# Reshaping an antibody against a bacterial monooxygenase

The target is an antibiotic biosynthesis monooxygenase, or possibly one domain of it, from an Alphaproteobacteria bacterium. The site combines a helical stretch, the loop and strand that follow it, and a second loop nearby. The binder is an antibody Fv.

Target: MRSAVSCCLPVSNHELIRRTSMPKTALCVEIPVHPEHRDSFEAELKDHAAKTLSGEAGCLQFDAHCSPEDPNLFFIYEVYADHDAITAHRANPQLARYREATADMVIERRVKEWSVL

Starting Fv: VH: DVQLQESGPSLVKPSQTLSLTCSVTGDIKRILRWSWIRKFPGNRLEYMGFVRSSGYKSYNPSLKSRISITRDTSKNQYYLDLNSVTTEDTATYYCANTVFSYWGQGTLVTVSA VL: DIVLTQSPATLSVTPGNSVSLSCRASQSTDYELHWYQQKSHESPRLLIKYVLLPESGIPSRFSGSGSGTDFTLSINSVETEDFGMYFCQQSKNNMLTFGGGTKLEIK

Folding the sequences together gives this model.
């Protein structure tokens, strides 16, 4: 087992506090969709994922998944670098357009925010 | 463009069922959700529920025991039935589409003895 | 239920001045927040959808902003045709609710 003792690096208390007080943010998103719109939603989701990754430097990860047990259920895992990155994502007109384009396709959107350890 | 038109009675007695029709014309292929909204005296708006073109329905929980929204696909008509009305149900009733880009003209329904 | 609180209830303004209308949500609307105008004896008219996107044909003096629970409709250089009621509405998870409205009136 390799030791991962990151605290062995000589950093100032101010720098260490600043590093540990600014965690990355993850969003875990579950989206059940109407069956007749499943394929259209998958296409919209893939387009949204690509535009978010390419258009937002602060979006570190955007992984879209479909459920093998329920073809109408999607899971999205998103990671943002810091508070400014999540603020930029939330203000991006591209997000608003994706929400409009998929409004009639989804049954609901369940979003939970997590701090990345 | 899409046009929506509400029709039905303007006066209903307490305890009766309020029944309204929304007739829809125009380019409706892209519109999948048909909603009912009402505006009370005093300008408060209340979302009542919708039916999708697929038949899927969703209702405001506060009305769930009294409301029915249905459709007739052959006529492009959508219906509101609100059971057991009281004077508190006096309002202007609108039909509208998803993210409410198109609204009917509204129909005032008064509930009084 | 997500409760939307609009303030002020009434806003008096001289034409040509700019105003901001507030909508606060009791929980995050996840950017599913929309703005409507309703003039006397007319049906509501969609102005701004999904916080930021103007509906087709809406004058550029109308804009939306905000995130999370705090949202603003801005009207730059109010015109006489802008007087009337303004409502916010959220659409999160098919639990649609409207705010109580702001009446914009001539000062």
């Amino acid at each position: 087992m390799r030791s991962a003792v990151s605290c062995c690096l000589p950093v100032s208390n101010h720098e260490l506090i600043r590093r540990t007080s600014m965690p990355k943010t993850a969003l875990c998103v579950e989206i059940p969709v109407h069956p007749e719109h499943r394929d259209s939603f998958e296409a919209e989701l893939k387009d949204h994922a690509a535009k978010t990754l390419s258009g937002e430097a602060g979006c570190l990860q955007f992984d879209a998944h479909c459920s093998p047990e329920d073809p109408n259920l999607f899971f999205i895992y998103e990671v943002y670098a810091d508070h400014d990155a999540i603020t930029a994502h939330r203000a991006n007109p591209q997000l608003a357009r994706y929400r409009e384009a998929t409004a009639d396709m989804v049954i609901e959107r369940r979003v939970k925010e997590w701090s990345v350890l | 463009d899409v046009q929506l038109q509400e029709s039905g009675p303007s006066l209903v007695k307490p305890s009766q069922t309020l029944s309204l029709t929304c007739s829809v014309t125009g380019d409706i292929k892209r519109i999948l959700r048909w909603s009912w909204i009402r505006k009370f005296p005093g300008n408060r708006l209340e979302y009542m529920g919708f039916v999708r073109s697929s038949g899927y329905k969703s209702y405001n929980p506060s009305l769930k025991s009294r409301i029915s929204i249905t459709r007739d696909t052959s006529k492009n008509q959508y219906y509101l039935d609100l059971n057991s009305v009281t004077t508190e149900d006096t309002a202007t009733y609108y039909c509208a589409n998803t993210v409410f880009s198109y609204w009917g003209q509204g129909t005032l329904v008064t509930v009084s003895a | 239920d997500i409760v939307l609180t609009q303030s002020p209830a009434t806003l008096s303004v001289t034409p040509g001045n700019s105003v901001s209308l507030s909508c606060r949500a009791s929980q995050s609307t996840d950017y599913e927040l929309h703005w409507y105008q309703q003039k006397s004896h007319e049906s509501p008219r969609l102005l701004i959808k999904y916080v930021l996107l103007p509906e087709s044909g809406i004058p550029s003096r109308f804009s939306g902003s905000g995130s999370g629970t705090d949202f603003t409709l801005s009207i730059n250089s109010v015109e006489t045709e802008d007087f009337g009621m303004y409502f916010c509405q959220q659409s999160k998870n098919n639990m649609l609710t409207f705010g109580g409205g702001t009446k914009l009136e001539i000062k």

All structures here are computed rather than measured, so every effect on binding is a prediction. Numbering is sequential along each chain. Antibody residues carry VH or VL, and all others are the target's.

At the start, VH meets His34, Glu36, His37 and Asp104, while VL runs from Arg90 to Glu100 and reaches Glu108 and Arg109.

## Design 1

Q: What does VH R52N+S54L with VL D30E+N93V do?

A: The set is predicted to weaken binding greatly, and no reliable complex emerges. In the starting design, VH Arg52 and VL Asp30 form salt bridges with Glu36 and Arg99, VH Ser54 hydrogen-bonds to Glu36, and VL Asn93 rests against Glu108. Disturbing several polar contacts at once may be too much, but no single substitution can be blamed.

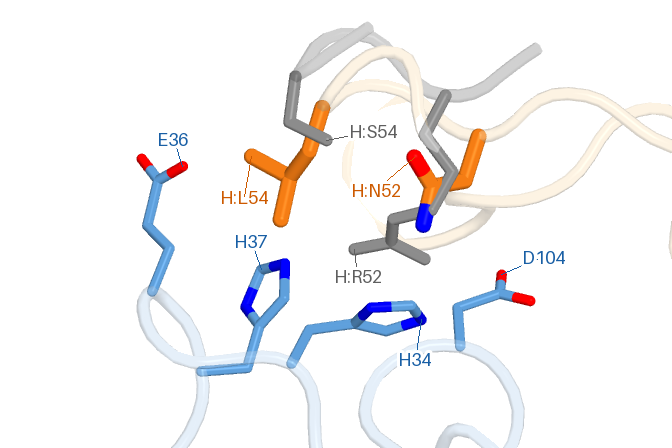
VH R52N+S54L near His34, Glu36, His37 and Asp104, with old side chains gray, new ones orange and target residues blue. Only one of the repeated predictions is pictured each time, with dashes for its possible hydrogen bonds; the description keeps to bonds found in a majority of the models.

## Design 2

Q: How does VL L53H, in CDR-L2, fare?

A: It is predicted to strengthen binding and becomes the running best. The leucine touches only Ala96. Histidine keeps that contact, adds Ala91 and hydrogen-bonds to the Arg90 backbone, probably helping because its ring can both pack and bond.

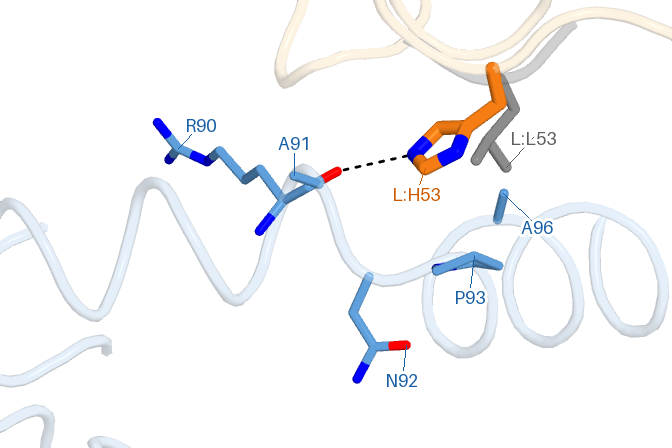
VL L53H near Arg90, Ala91 and Ala96, with the old binder laid onto the new pose.

## Design 3

Q: What follows from VL Y50R, in the same loop?

A: A large weakening of binding is predicted, with no dependable pose. VL Tyr50 lies across Ala96, Arg99 and Glu100. Arginine may lack the flat surface this patch needs, and it could repel Arg99.

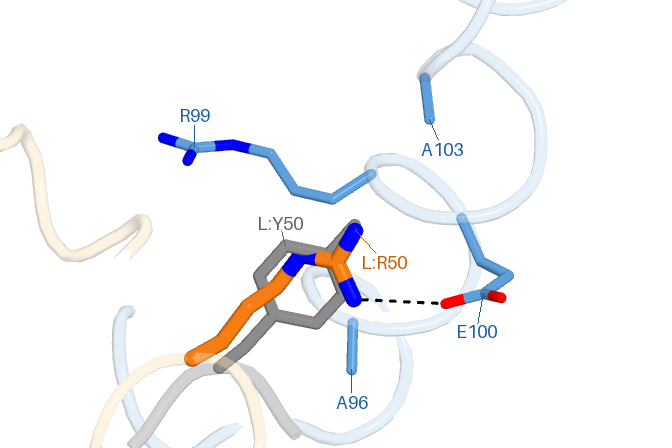
VL Y50R near Ala96, Arg99 and Glu100.

## Design 4

Q: What about the framework substitution VL K49R?

A: It is predicted to weaken binding sharply. Arginine retains the lysine's salt bridge with Glu100 but no longer packs against it, and VL Asp30 leaves Val111. The bulkier tip may fit poorly, though these small changes hardly explain so large an effect.

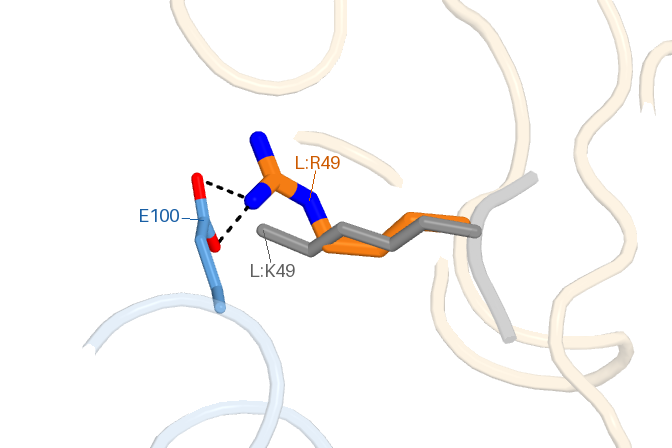
VL K49R beside Glu100.

## Design 5

Q: What happens with VL D30Y, in CDR-L1?

A: The model predicts much weaker binding. Tyrosine still touches Val111, but the salt bridge and backbone hydrogen bond to Arg99 disappear, as does the contact between VL Asn93 and Glu108. A small acid seems to suit this arginine-rich area better than a neutral ring.

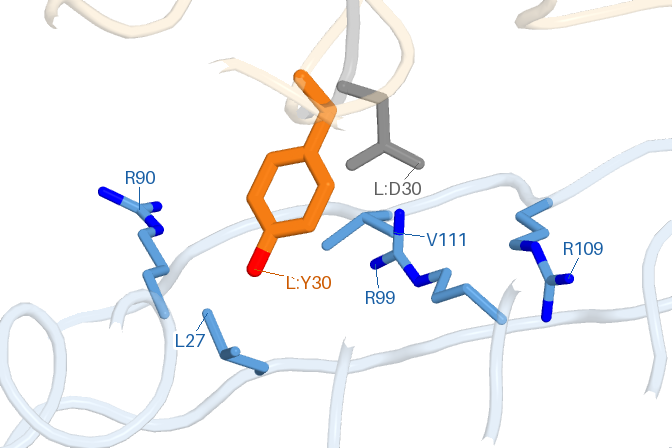
VL D30Y near Arg90, Arg99, Arg109 and Val111.

## Design 6

Q: Does VH Y56F, in CDR-H2, make a difference?

A: Predicted binding is essentially unchanged, so the running best stands. Both rings pack on His34, suggesting that the hydroxyl contributes little.

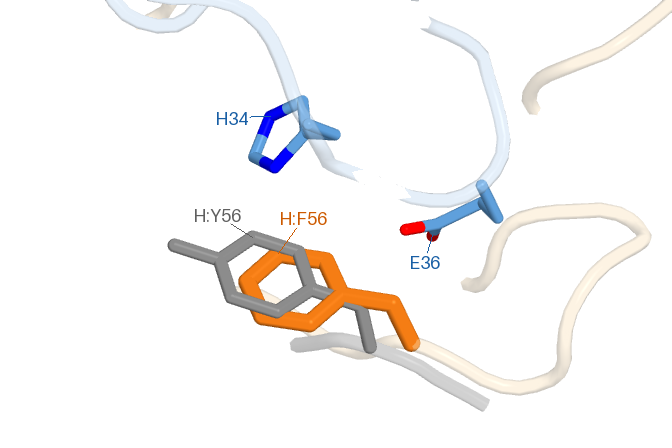
VH Y56F near His34 and Glu36.

## Design 7

Q: What comes of VL D30N+N93I?

A: The pair is predicted to weaken binding. VL Asn30 keeps the backbone hydrogen bond to Arg99 but loses the salt bridge and the Val111 contact. In CDR-L3, VL Ile93 has no steady partner in place of Glu108. The missing charge is a plausible cause, though this design cannot separate the two substitutions.

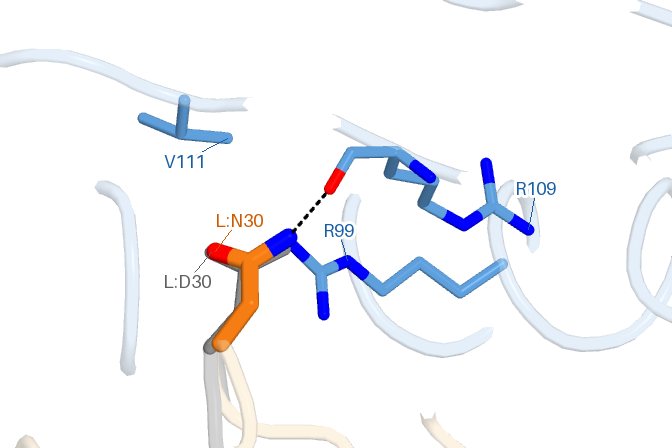
VL D30N near Arg99, Arg109 and Val111.

## Design 8

Q: How does VL Y50W compare?

A: Tryptophan is predicted to weaken binding. It covers Ala96, Arg99 and Glu100 as tyrosine does, while neighboring VL Lys49 stops packing on Glu100. The contacts give no clear reason, but the larger ring may crowd this spot.

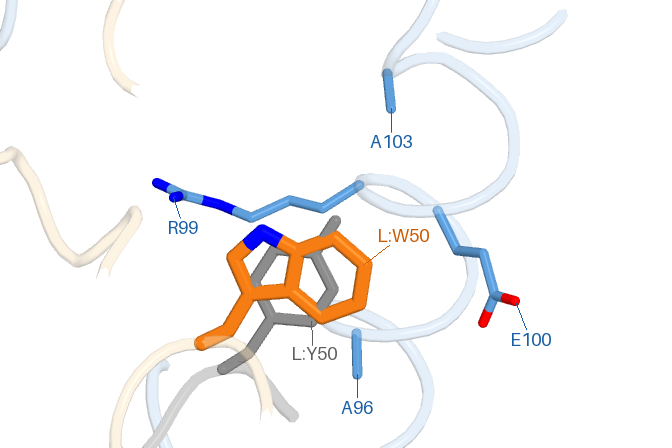
VL Y50W against Ala96, Arg99 and Glu100.

## Design 9

Q: What is the effect of VL N94E, in CDR-L3?

A: It is predicted to strengthen binding greatly and is carried forward. The asparagine hydrogen-bonds to the Val106 backbone, whereas the longer glutamate bonds to His34 and packs on Ile107. VL Lys92 also gains a salt bridge with Glu108 and a hydrogen bond to the Arg109 backbone. Better seating of the whole loop apparently outweighs the loss of the salt bridge between VL Asp30 and Arg99.

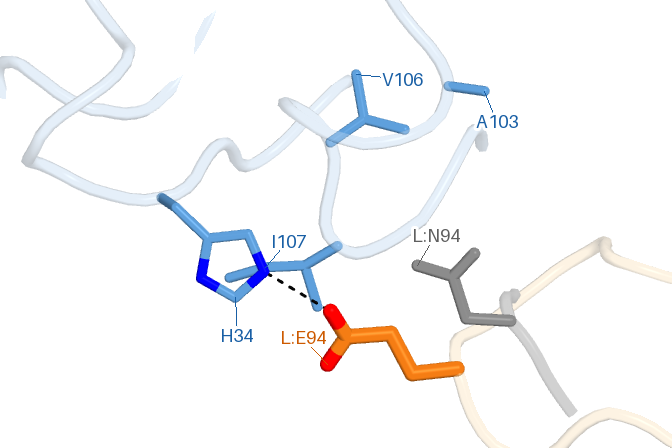
VL N94E near His34, Val106 and Ile107.

## Design 10

Q: Where does VH R52L+F100Y lead?

A: Together they are predicted to strengthen binding, giving a new running best. In CDR-H2, leucine keeps the arginine's packing on His34 but gives up its bonds to Glu36, His37 and the Asp104 backbone. Neither ring at VH position 100, in CDR-H3, touches the target steadily, and VH Arg33 gains packing on Asp104. The contacts do not readily explain the gain, and neither substitution can take sole credit.

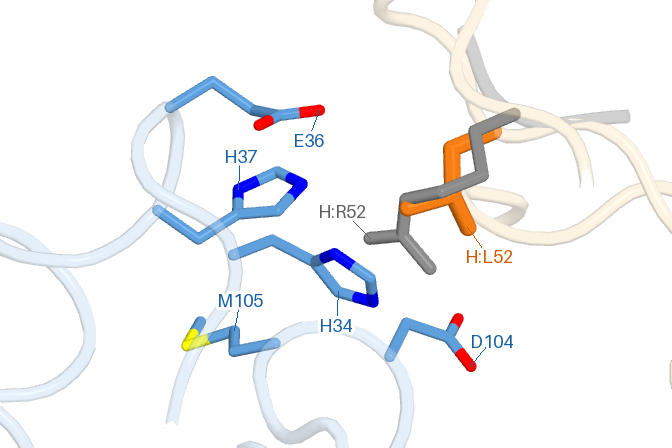
VH R52L near His34, Glu36, His37 and Asp104.

## Design 11

Q: What does VH Y56K bring?

A: It leaves predicted binding about the same and is set aside. Lysine packs on His34 as tyrosine does and adds a hydrogen bond to it, with no evident benefit.

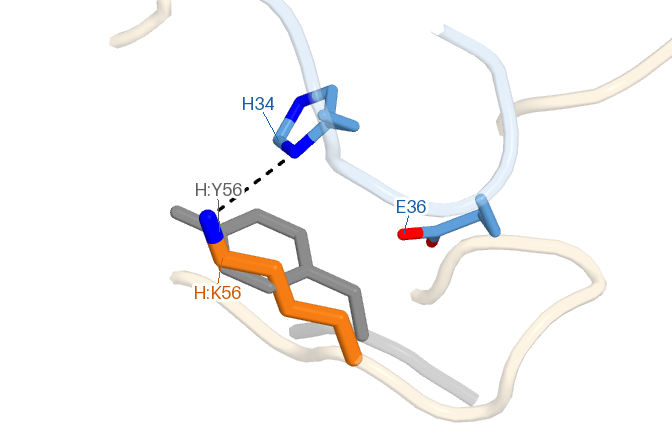
VH Y56K beside His34 and Glu36.

## Design 12

Q: How does VH L32I, in CDR-H1, perform?

A: No appreciable change in binding is predicted, and the leucine stays. Isoleucine extends the packing from Asp104 to His37 and Met105, but the two hydrophobic isomers seem to serve equally well.

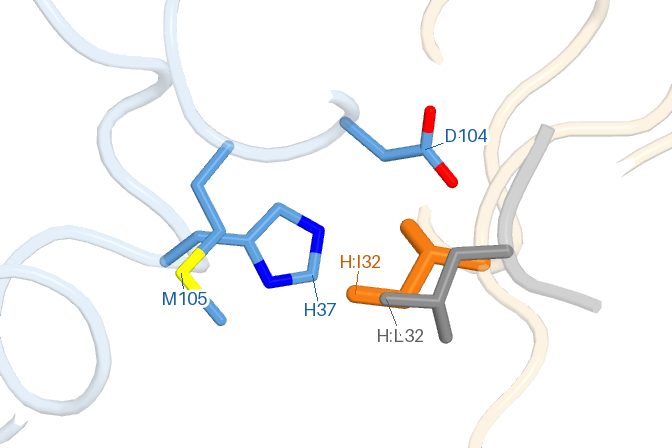
VH L32I near His37, Asp104 and Met105.

## Design 13

Q: What does VL N93I do alone?

A: It is predicted to leave binding much as it is and is not kept. Isoleucine, like asparagine, rests on Glu108. This points toward VL D30N as the liability in design 7, although the surrounding residues now differ.

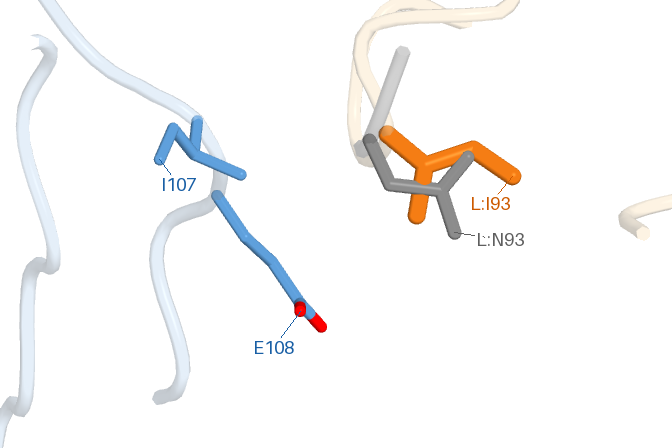
VL N93I beside Ile107 and Glu108.

## Design 14

Q: And VH Y56S?

A: Predicted binding holds steady, as does the running best. Serine trades packing on His34 for a hydrogen bond to Glu36. With phenylalanine, lysine and serine all neutral, the position looks permissive.

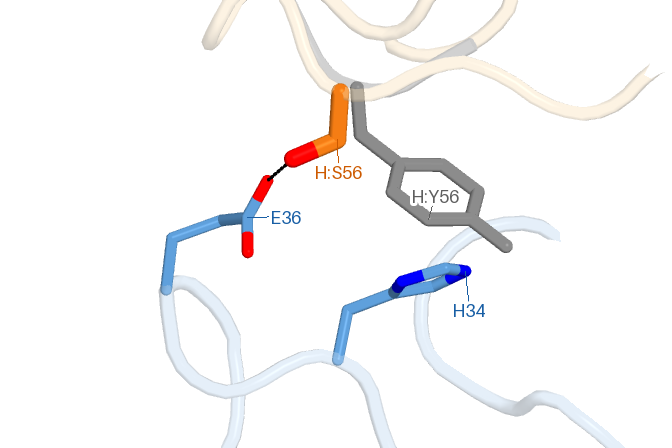
VH Y56S near His34 and Glu36.

## Design 15

Q: What results from VH R33K+Y56G+V99A with VL Y31I?

A: The combination is predicted to strengthen binding and becomes the running best. In CDR-H1, VH Lys33 keeps its packing and backbone hydrogen bond with Asp104 but loses the salt bridge, while VH Asn97 gains a hydrogen bond to Asp104. VH Gly56 and VH Ala99 only graze the target, giving up packing on His34 and Glu100 respectively.

In CDR-L1, VL Ile31 touches Leu95 and Arg99 as well as Arg90, the tyrosine's only partner. VL Asp30 regains its salt bridge with Arg99 but loses the backbone hydrogen bond. Smaller side chains may let the surfaces settle together, though no substitution is isolated.

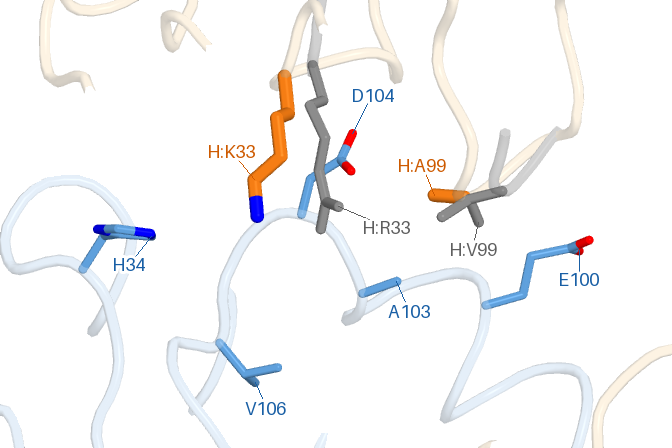
VH R33K+V99A near Glu100, Ala103 and Asp104.

## Design 16

Q: How does VL E32I+N93R turn out?

A: Binding is predicted to weaken, so the pair is dropped. In CDR-L1, VL Glu32 forms salt bridges with both Arg99 and Arg109, which isoleucine can only pack against. VL Arg93 adds a salt bridge with Glu108, but VL Tyr50 loses its hold on Glu100. Removing the acid shared by two arginines is the likelier cost, though it is not tested alone.

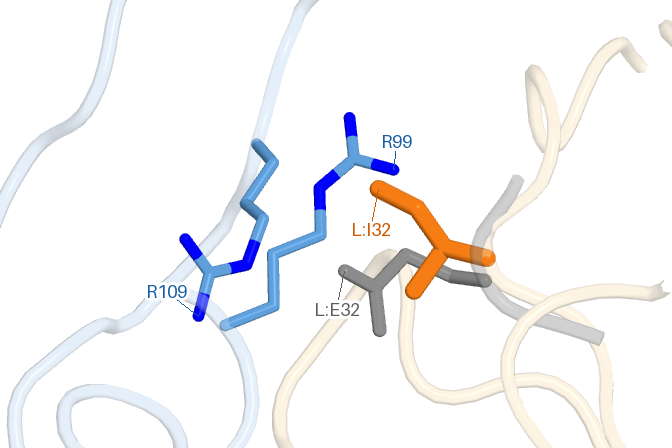
VL E32I beside Arg99 and Arg109.

## Design 17

Q: Does VH I31M, in CDR-H1, change anything?

A: Its predicted effect on binding is negligible, and it is not adopted. Both side chains merely brush Asp104, which probably leaves little to gain or lose.

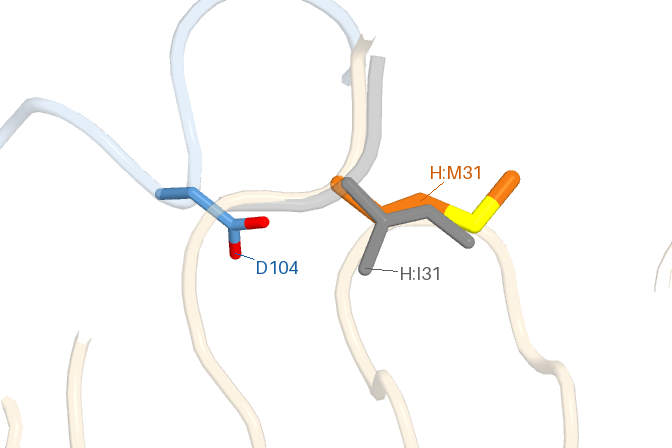
VH I31M near Asp104.

## What the target wants

Design 15 is the best overall and is predicted to bind much more strongly than the start. It carries VH R33K+R52L+Y56G+V99A+F100Y and VL Y31I+L53H+N94E.

Final Fv: VH: DVQLQESGPSLVKPSQTLSLTCSVTGDIKRILKWSWIRKFPGNRLEYMGFVLSSGGKSYNPSLKSRISITRDTSKNQYYLDLNSVTTEDTATYYCANTAYSYWGQGTLVTVSA VL: DIVLTQSPATLSVTPGNSVSLSCRASQSTDIELHWYQQKSHESPRLLIKYVLHPESGIPSRFSGSGSGTDFTLSINSVETEDFGMYFCQQSKNEMLTFGGGTKLEIK

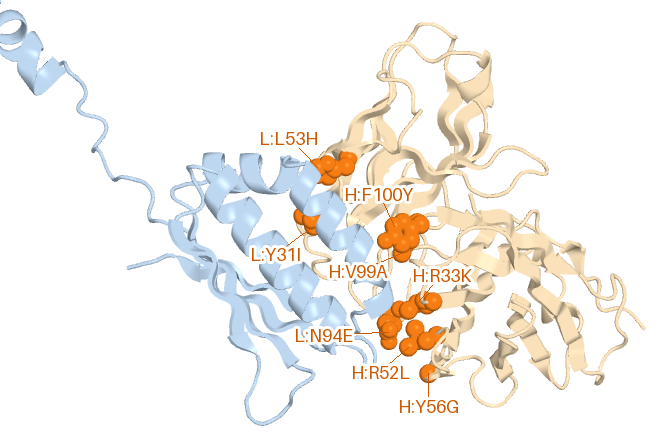
The whole final complex, with the target pale blue, the binder pale orange and side chains that differ from the start as orange spheres.

The predictions favor acids facing the target's arginines: VL Asp30 at Arg99, and VL Glu32 at both Arg99 and Arg109. Along the helical stretch they favor VL Tyr50 for flat packing, VL Lys49 to pair with Glu100, and VL His53 to bond to the Arg90 backbone. The largest predicted gain comes from VL Glu94, which reaches His34 and Ile107 while VL Lys92 engages Glu108 and Arg109.

On the VH side, the favored design surrounds Asp104 with packing from VH Leu32 and hydrogen bonds from the VH Lys33 backbone and VH Asn97. VH Leu52 rests on His34, and VH Ser54 bonds to Glu36. VH positions 31, 32 and 56 and VL position 93 tolerate the single substitutions tried.

The predictions argue against removing the CDR-L1 acids, putting arginine at VL position 49 or 50, or enlarging VL Tyr50 to tryptophan. Even a conservative substitution can be costly there, and extra contacts elsewhere do not by themselves mean stronger predicted binding.